Q: What surface does the binder cover? The target is an ABM domain-containing protein from Pseudomonadota.

Target: MFVLLVELQADQGRSEELESLLRSLVALAEHEPGTLFYAVQRPQVETDTFVLYEYYEDKAAWETHMNSEPVQNKIKCFESLLKVSPKIIFHDVVSATAISNGPRT

Starting nanobody: QVKLEESGGGSVQTGGSLRLTCAASGRTFFVFLVGWFRQAPGKEREFVSGITLDDGKTGYADSVKGRFTISRDNAKNTVDLQMNSLKPEDTAIYYCAATSHVTITEDPDAFDYWGQGTQVTVSS

Co-folded model of the target and the binder:
């Protein structure tokens, strides 16, 4: 299992546009065979920060997601919406419950 | 916007060495792969080498394997191409290119950002 956390900070006045773009990524991920879990959330009191939890079967599934044309086209939109560089942290899984209901292919 | 600037080109004799540097600036948020391409007069632009910036995986065209070494310095936002044992057929304009692809690709159409190029001339 290949796991990463992504933190995104929207530029001033761009939080709603960033959220809309992120919702469209969730919609794409729902149909990706190797994507086990793809979640976008915000701190409860924070308005400009978004946090993504991304779980893939393996690194190759993540590479397929990243290199796909629909995802590549959406990445080009992020550049104008972000205040700072995204924070991307890859993780080794130490312990987890089973993931039994990812998106259907 | 991402800007790429090449440096280190010049003239050397056969068997010589040069080191090219690609410096990236601007909004480099989603630059994950940097490649070097070259174009000789009357030829198509061809892949030379690439490096993934997150894990440092490298790729080389067969014509340069064992002679060229690509490396990165993420703190400086630079990628270097060390070119050893240079031959006259290495004479070309060398271009740095960048993309948000995360695995090495030799396809120039996958690269969104390009430098202006630097001339490398290898004399006999």
């Amino acid at each position: 299992m290949f796991v990463l956390l992504v933190e995104l900070q929207a530029d001033q006045g761009r939080s709603e546009e960033l959220e809309s773009l992120l919702r469209s990524l969730v919609a794409l991920a729902e149909h990706e065979p190797g994507t086990l879990f793809y979640a976008v959330q915000r701190p409860q009191v924070e308005t400009d920060t978004f946090v993504l939890y991304e779980y893939y079967e393996d690194k190759a599934a993540w590479e397929t997601h990243m290199n796909s044309e629909p995802v590549q086209n959406k990445i080009k939109c992020f550049e104008s919406l972000l205040k700072v560089s995204p924070k991307i942290i890859f993780h080794d899984v130490v312990s987890a419950t089973a993931i039994s209901n990812g998106p259907r292919t | 916007q991402v800007k790429l600037e090449e440096s280190g080109g010049g003239s050397v004799q056969t068997g010589g060495s040069l080191r090219l540097t690609c410096a990236a600036s601007g909004r480099t948020f989603f630059v994950f792969l940097v490649g070097w391409f070259r174009q000789a007069p009357g030829k198509e632009r061809e892949f030379v080498s690439g490096i993934t910036l997150d894990d440092g995986k490298t790729g080389y065209a067969d014509s340069v394997k064992g002679r060229f070494t690509i490396s990165r310095d993420n703190a400086k936002n630079t990628v270097d191409l060390q070119m050893n044992s240079l031959k006259p057929e290495d004479t070309a304009i060398y271009y740095c290119a960048a993309t948000s692809h995360v695995t090495i690709t030799e396809d120039p159409d996958a690269f969104d950002y390009w430098g202006q190029g630097t001339q490398v001339t290898v004399s006999s």

A: It covers a helical face and neighbouring strands and loops, where hydrophobic and polar side chains mix. Structures and binding outcomes alike are a prediction model's judgements, not measurements. Numbering is sequential along each chain, not by an antibody scheme. Each trial alters the parent, the best nanobody so far.

Q: What does p.Ser100Asp/p.Val102Tyr do in CDR3?

A: It is predicted to impair binding severely. Ser100 hydrogen-bonds to target Gln72, while Val102 nestles against target Trp62, Glu63 and Met66. Added charge or bulk may not fit, but the variant cannot be placed reliably.

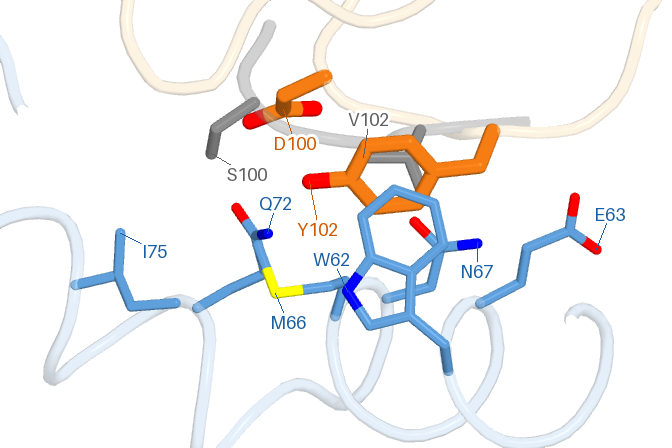
The p.Ser100Asp/p.Val102Tyr sites, with old side chains gray, new ones orange, and target residues including Trp62 and Gln72 blue. In every panel, a dashed line is a polar contact in that particular model; the text goes by what most predictions agree on, which may be fewer bonds.

Q: And p.Arg27Lys/p.Asp55Ile?

A: Binding is less likely, by the model. In CDR1, Lys27 gains a salt bridge to target Asp11 but loses arginine's hydrogen bond to the target's Glu79 backbone. In CDR2, Ile55 gives up a salt bridge to target Lys59 and finds no lasting replacement.

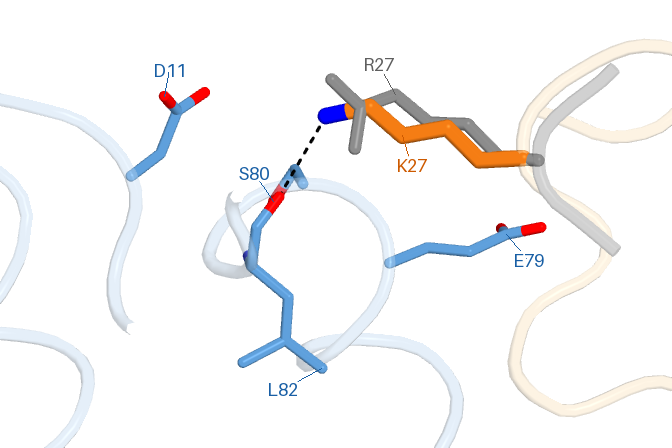
The p.Arg27Lys site beside target Asp11, Glu79 and Leu82.

Q: What about p.Asp54Ala/p.Ser100Glu?

A: This variant is far less likely to bind, by the model, and its position is uncertain. Asp54 in CDR2 only grazes the target, so disturbing Ser100's hydrogen bonding seems the likelier cause.

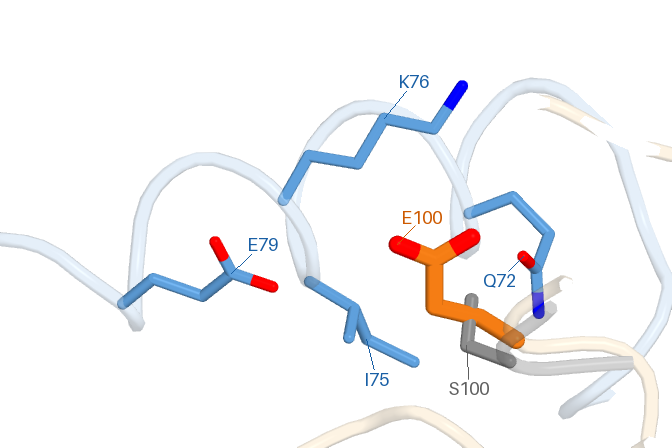
The p.Ser100Glu site with target Gln72, Ile75, Lys76 and Glu79.

Q: How does p.Arg27Lys/p.Asp54Leu fare?

A: It is predicted to improve binding and becomes the parent. Leu54 settles against target Trp62 and Phe90, and binder Phe32 reaches target Ile88, while Lys27 loses arginine's hydrogen bonds. Leucine plausibly suits those aromatic rings better than a carboxylate, though neither substitution is tested alone.

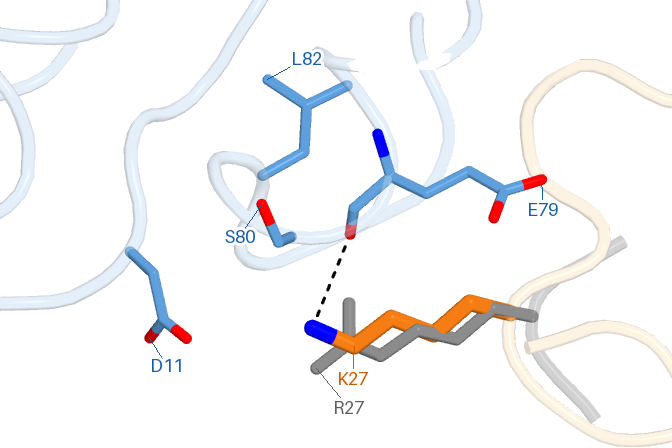
Target Asp11, Glu79 and Leu82 around p.Arg27Lys.

Q: And p.Lys57Pro/p.Thr99His?

A: The pair is predicted to impair binding. Pro57 removes a positive CDR2 charge near target Lys59, and CDR3 position 99 skims target Gln72 either way. The cost may be indirect: binder Ser100 loses target Ile75, and binder Asp55 approaches the target's similarly charged Glu63.

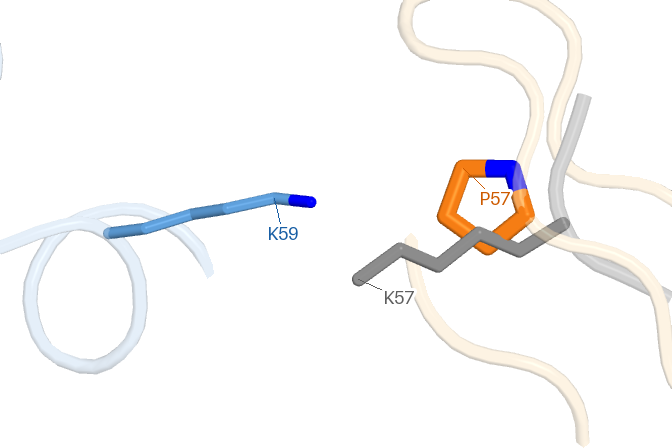
The p.Lys57Pro site near target Lys59.

Q: What comes of p.Phe29Leu/p.Leu54Met?

A: By the model, it is less likely to bind. Phe29 in CDR1 lies along the target loop from Leu82 to Pro86, whereas Leu29 makes only a backbone hydrogen bond to Ser85 there. Met54 trades target Trp62 for Ile88. Either loss of packing could matter.

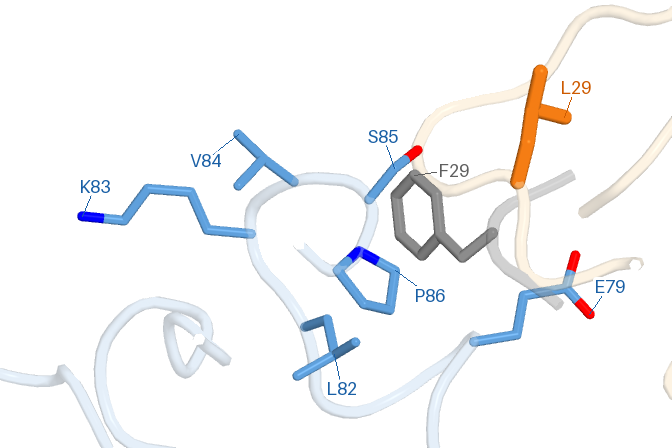
The p.Phe29Leu site along target Leu82 to Pro86.

Q: How about p.Leu54Ser/p.Asp112Glu?

A: Impaired binding is predicted. Small, polar Ser54 loses target Trp62 and only brushes Phe90. In CDR3, the longer Glu112 still touches target Lys76, but without aspartate's salt bridge.

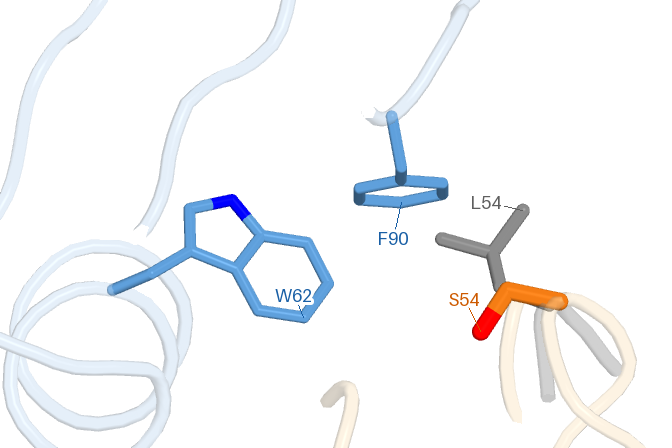
The p.Leu54Ser site facing target Trp62 and Phe90.

Q: And p.Phe30Pro/p.Val102Asp?

A: Binding becomes much less likely, by the model, with no dependable arrangement of the complex. Phe30 in CDR1 covers target Ile75, Phe78, Leu82 and Pro86. Proline may distort CDR1, while Asp102 would bring negative charge beside target Glu63.

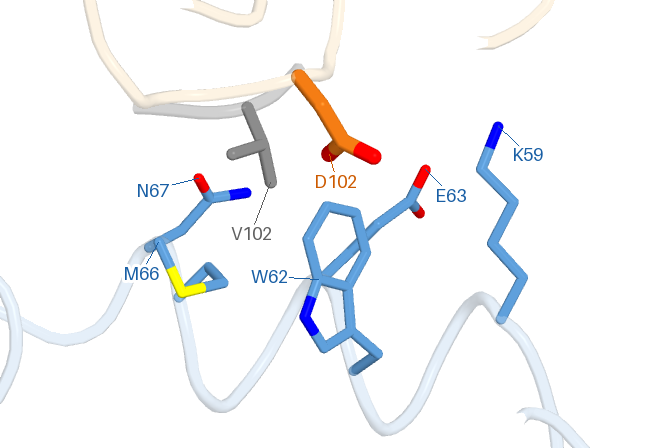
Target Trp62, Glu63 and Met66 around p.Val102Asp.

Q: What does p.Phe32Trp/p.His101Tyr do?

A: Predicted binding is essentially unchanged, so the parent stays. The larger rings keep the same target partners: Met66 and Ile88 for Trp32 in CDR1, Asn67 and Gln72 for Tyr101 in CDR3. Extra bulk seems tolerated without benefit.

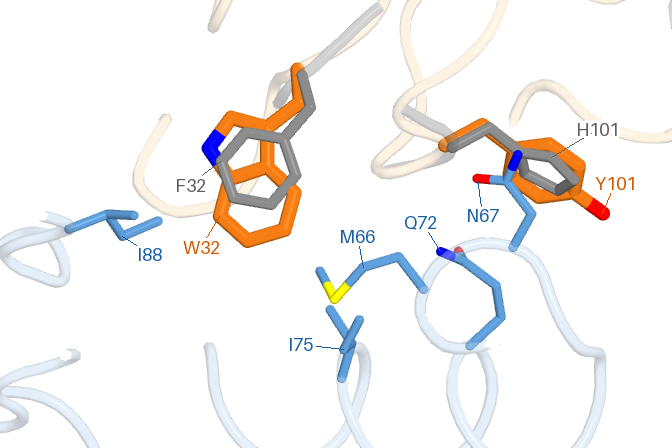
The p.Phe32Trp/p.His101Tyr sites with target Met66, Asn67, Gln72 and Ile88.

Q: And the trial of p.Ser100Thr/p.Tyr113Asn?

A: It is predicted to impair binding. Thr100 keeps a hydroxyl and serine's contacts, but the shorter Asn113 in CDR3 loses tyrosine's hydrogen bond to target Glu79, which may explain the decline.

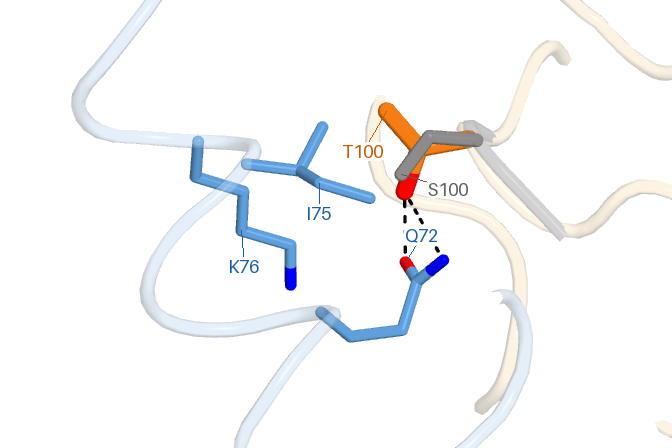
The p.Ser100Thr site beside target Gln72, Ile75 and Lys76.

Q: What about p.Phe32Leu/p.Leu54Ala?

A: The model makes it far less likely to bind. Leu32 loses target Ile88 and scarcely reaches Met66, while Ala54 lets go of target Trp62 and Phe90. Shrinking both side chains probably leaves this hydrophobic patch poorly covered.

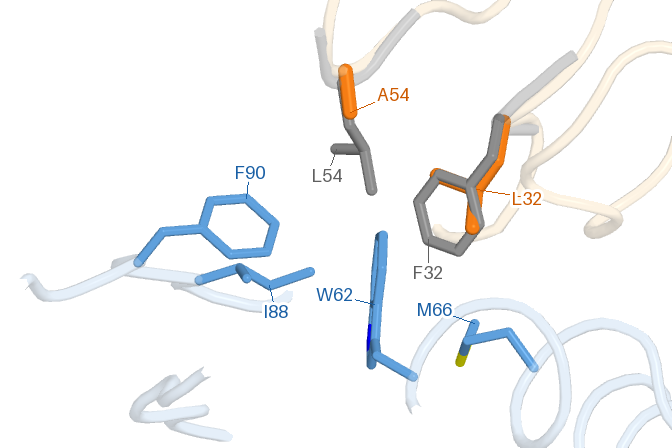
The p.Phe32Leu/p.Leu54Ala sites with target Trp62, Met66, Ile88 and Phe90.

Q: How does p.Ser100Glu/p.Thr103Asp fare?

A: It is predicted to impair binding greatly, leaving no trustworthy complex. In the parent's CDR3, Ser100 and Thr103 hydrogen-bond to target Gln72 and Asn67, respectively. Carboxylates may disrupt that pairing, and target Glu63 could repel Asp103.

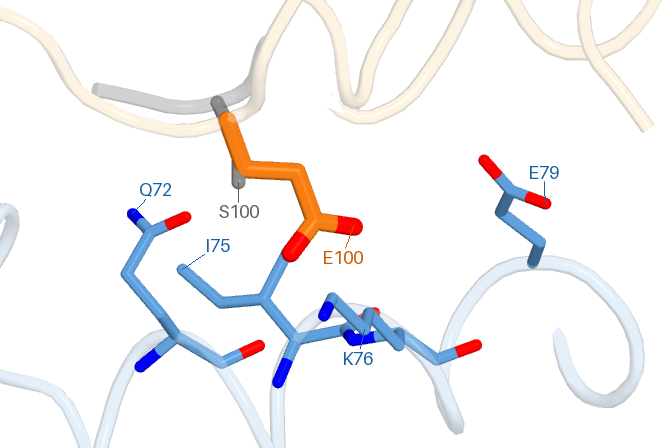
The p.Ser100Glu site, overlaid on the parent's pose, near target Gln72 and Ile75.

Q: And p.His101Lys/p.Ile104Val?

A: This CDR3 pair is more likely to bind, by the model, and is carried forward. His101 rests against target Asn67 and Gln72; flexible Lys101 leaves Gln72 but hydrogen-bonds to the Asn67 backbone. That bond may help, though Val104, which like isoleucine makes no stable contact, could contribute indirectly.

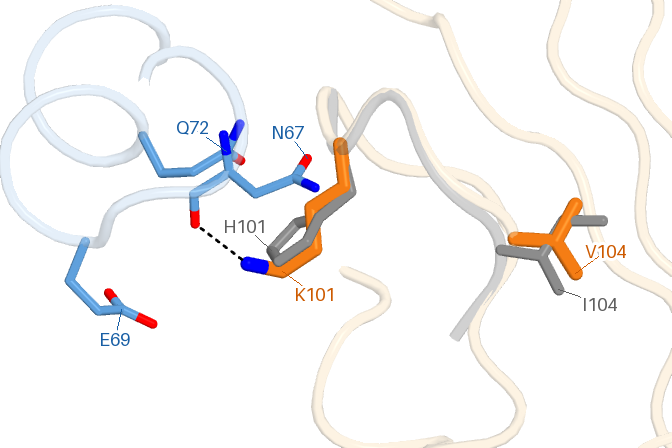
The p.His101Lys/p.Ile104Val sites with target Asn67, Glu69 and Gln72.

Q: What comes of p.Phe30Ile/p.Asp55Leu?

A: Improved binding is predicted, making this the parent. Leu55 exchanges the salt bridge for packing against target Lys59, Trp62 and Phe90. Ile30 keeps target Ile75 and Phe78, adds Lys76, and releases Leu82 and Pro86. Covering the aromatic patch may outweigh the losses. Ile55 made no such contacts in an earlier parent, so shape or surroundings probably matter too.

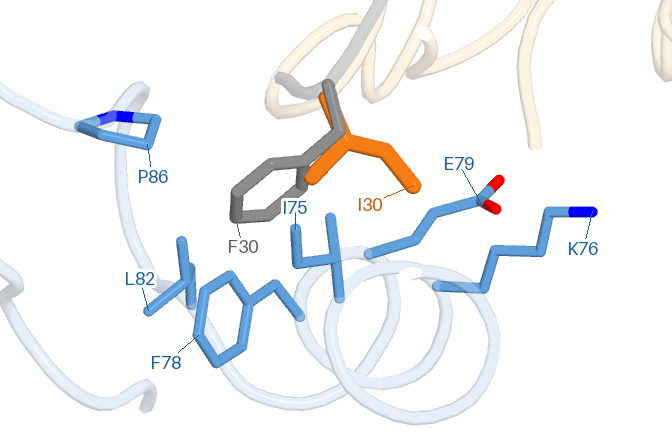
Target Ile75, Lys76, Phe78 and Leu82 around p.Phe30Ile.

Q: How about p.Phe32Asp/p.Lys57Glu?

A: By the model, binding is less likely. Glu57 forms a salt bridge with target Lys59 but also sits near negatively charged Glu63. Asp32 abandons target Met66 and Ile88, presumably poor partners for a charge.

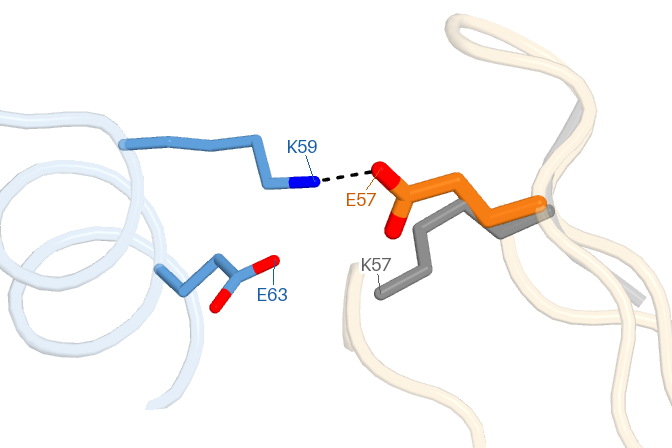
The p.Lys57Glu site near target Lys59 and Glu63.

Q: And p.Leu54Met/p.Ser100Glu?

A: It is predicted to impair binding sharply, and the new contacts cannot be read reliably. Parent Leu54 touches target Trp62, Ile88 and Phe90, and Ser100 bonds to target Gln72. Suspicion falls on Glu100, since Met54 accompanied a milder loss earlier.

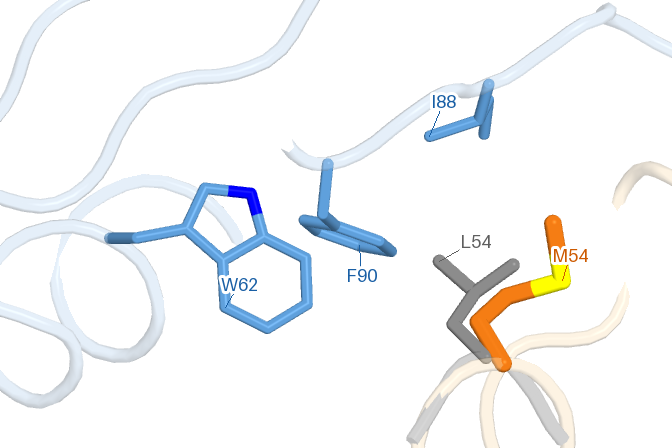
The p.Leu54Met site, overlaid on the parent's pose, with target Trp62, Ile88 and Phe90.

Q: What does p.Lys101Leu/p.Val102His do?

A: It leaves the nanobody less likely to bind, by the model. Leu101 touches target Asn67 and Gln72, but its side chain cannot donate lysine's hydrogen bond. His102 loses target Glu63, and binder Phe32 slips off target Met66, suggesting a poorer fit.

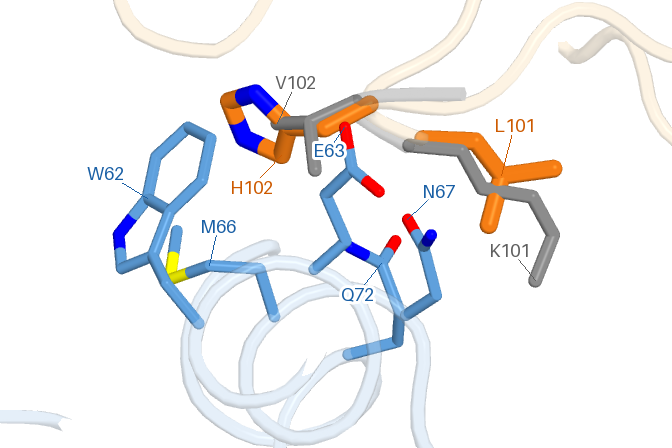
The p.Lys101Leu/p.Val102His sites with target Trp62, Glu63, Met66 and Asn67.

Q: Which design is best overall?

A: The one carrying p.Arg27Lys/p.Phe30Ile/p.Asp54Leu/p.Asp55Leu/p.His101Lys/p.Ile104Val. By the model, it is far more likely to bind than the start, and its interface is confidently predicted.

Its sequence: QVKLEESGGGSVQTGGSLRLTCAASGKTFIVFLVGWFRQAPGKEREFVSGITLLLGKTGYADSVKGRFTISRDNAKNTVDLQMNSLKPEDTAIYYCAATSKVTVTEDPDAFDYWGQGTQVTVSS

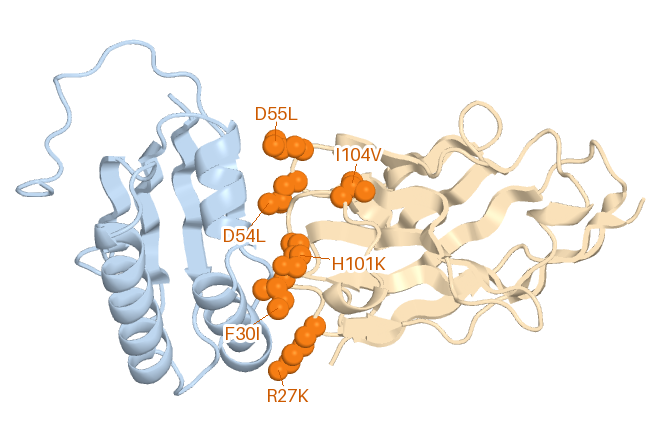
The whole final complex, target pale blue and binder pale orange, with side chains differing from the start as orange spheres.

Q: What does this target want from a binder?

A: The predictions favor hydrophobic cover: leucines at binder positions 54 and 55 over target Trp62 and Phe90, an aromatic ring at 32 against target Met66 and Ile88, Phe29 along the target loop, and Ile30 and compact Val102 against the helices.

They also favor specific polar pairings: binder Ser100 with target Gln72, Lys101 and Thr103 with target Asn67, Asp112 with target Lys76, and Tyr113 with target Glu79.

They disfavor acidic side chains at binder position 100 above all, and probably at 32, 102 and 103, along with proline at 30 and smaller side chains at 29, 32 or 54. Because every trial pairs substitutions, these preferences for single positions remain inferences.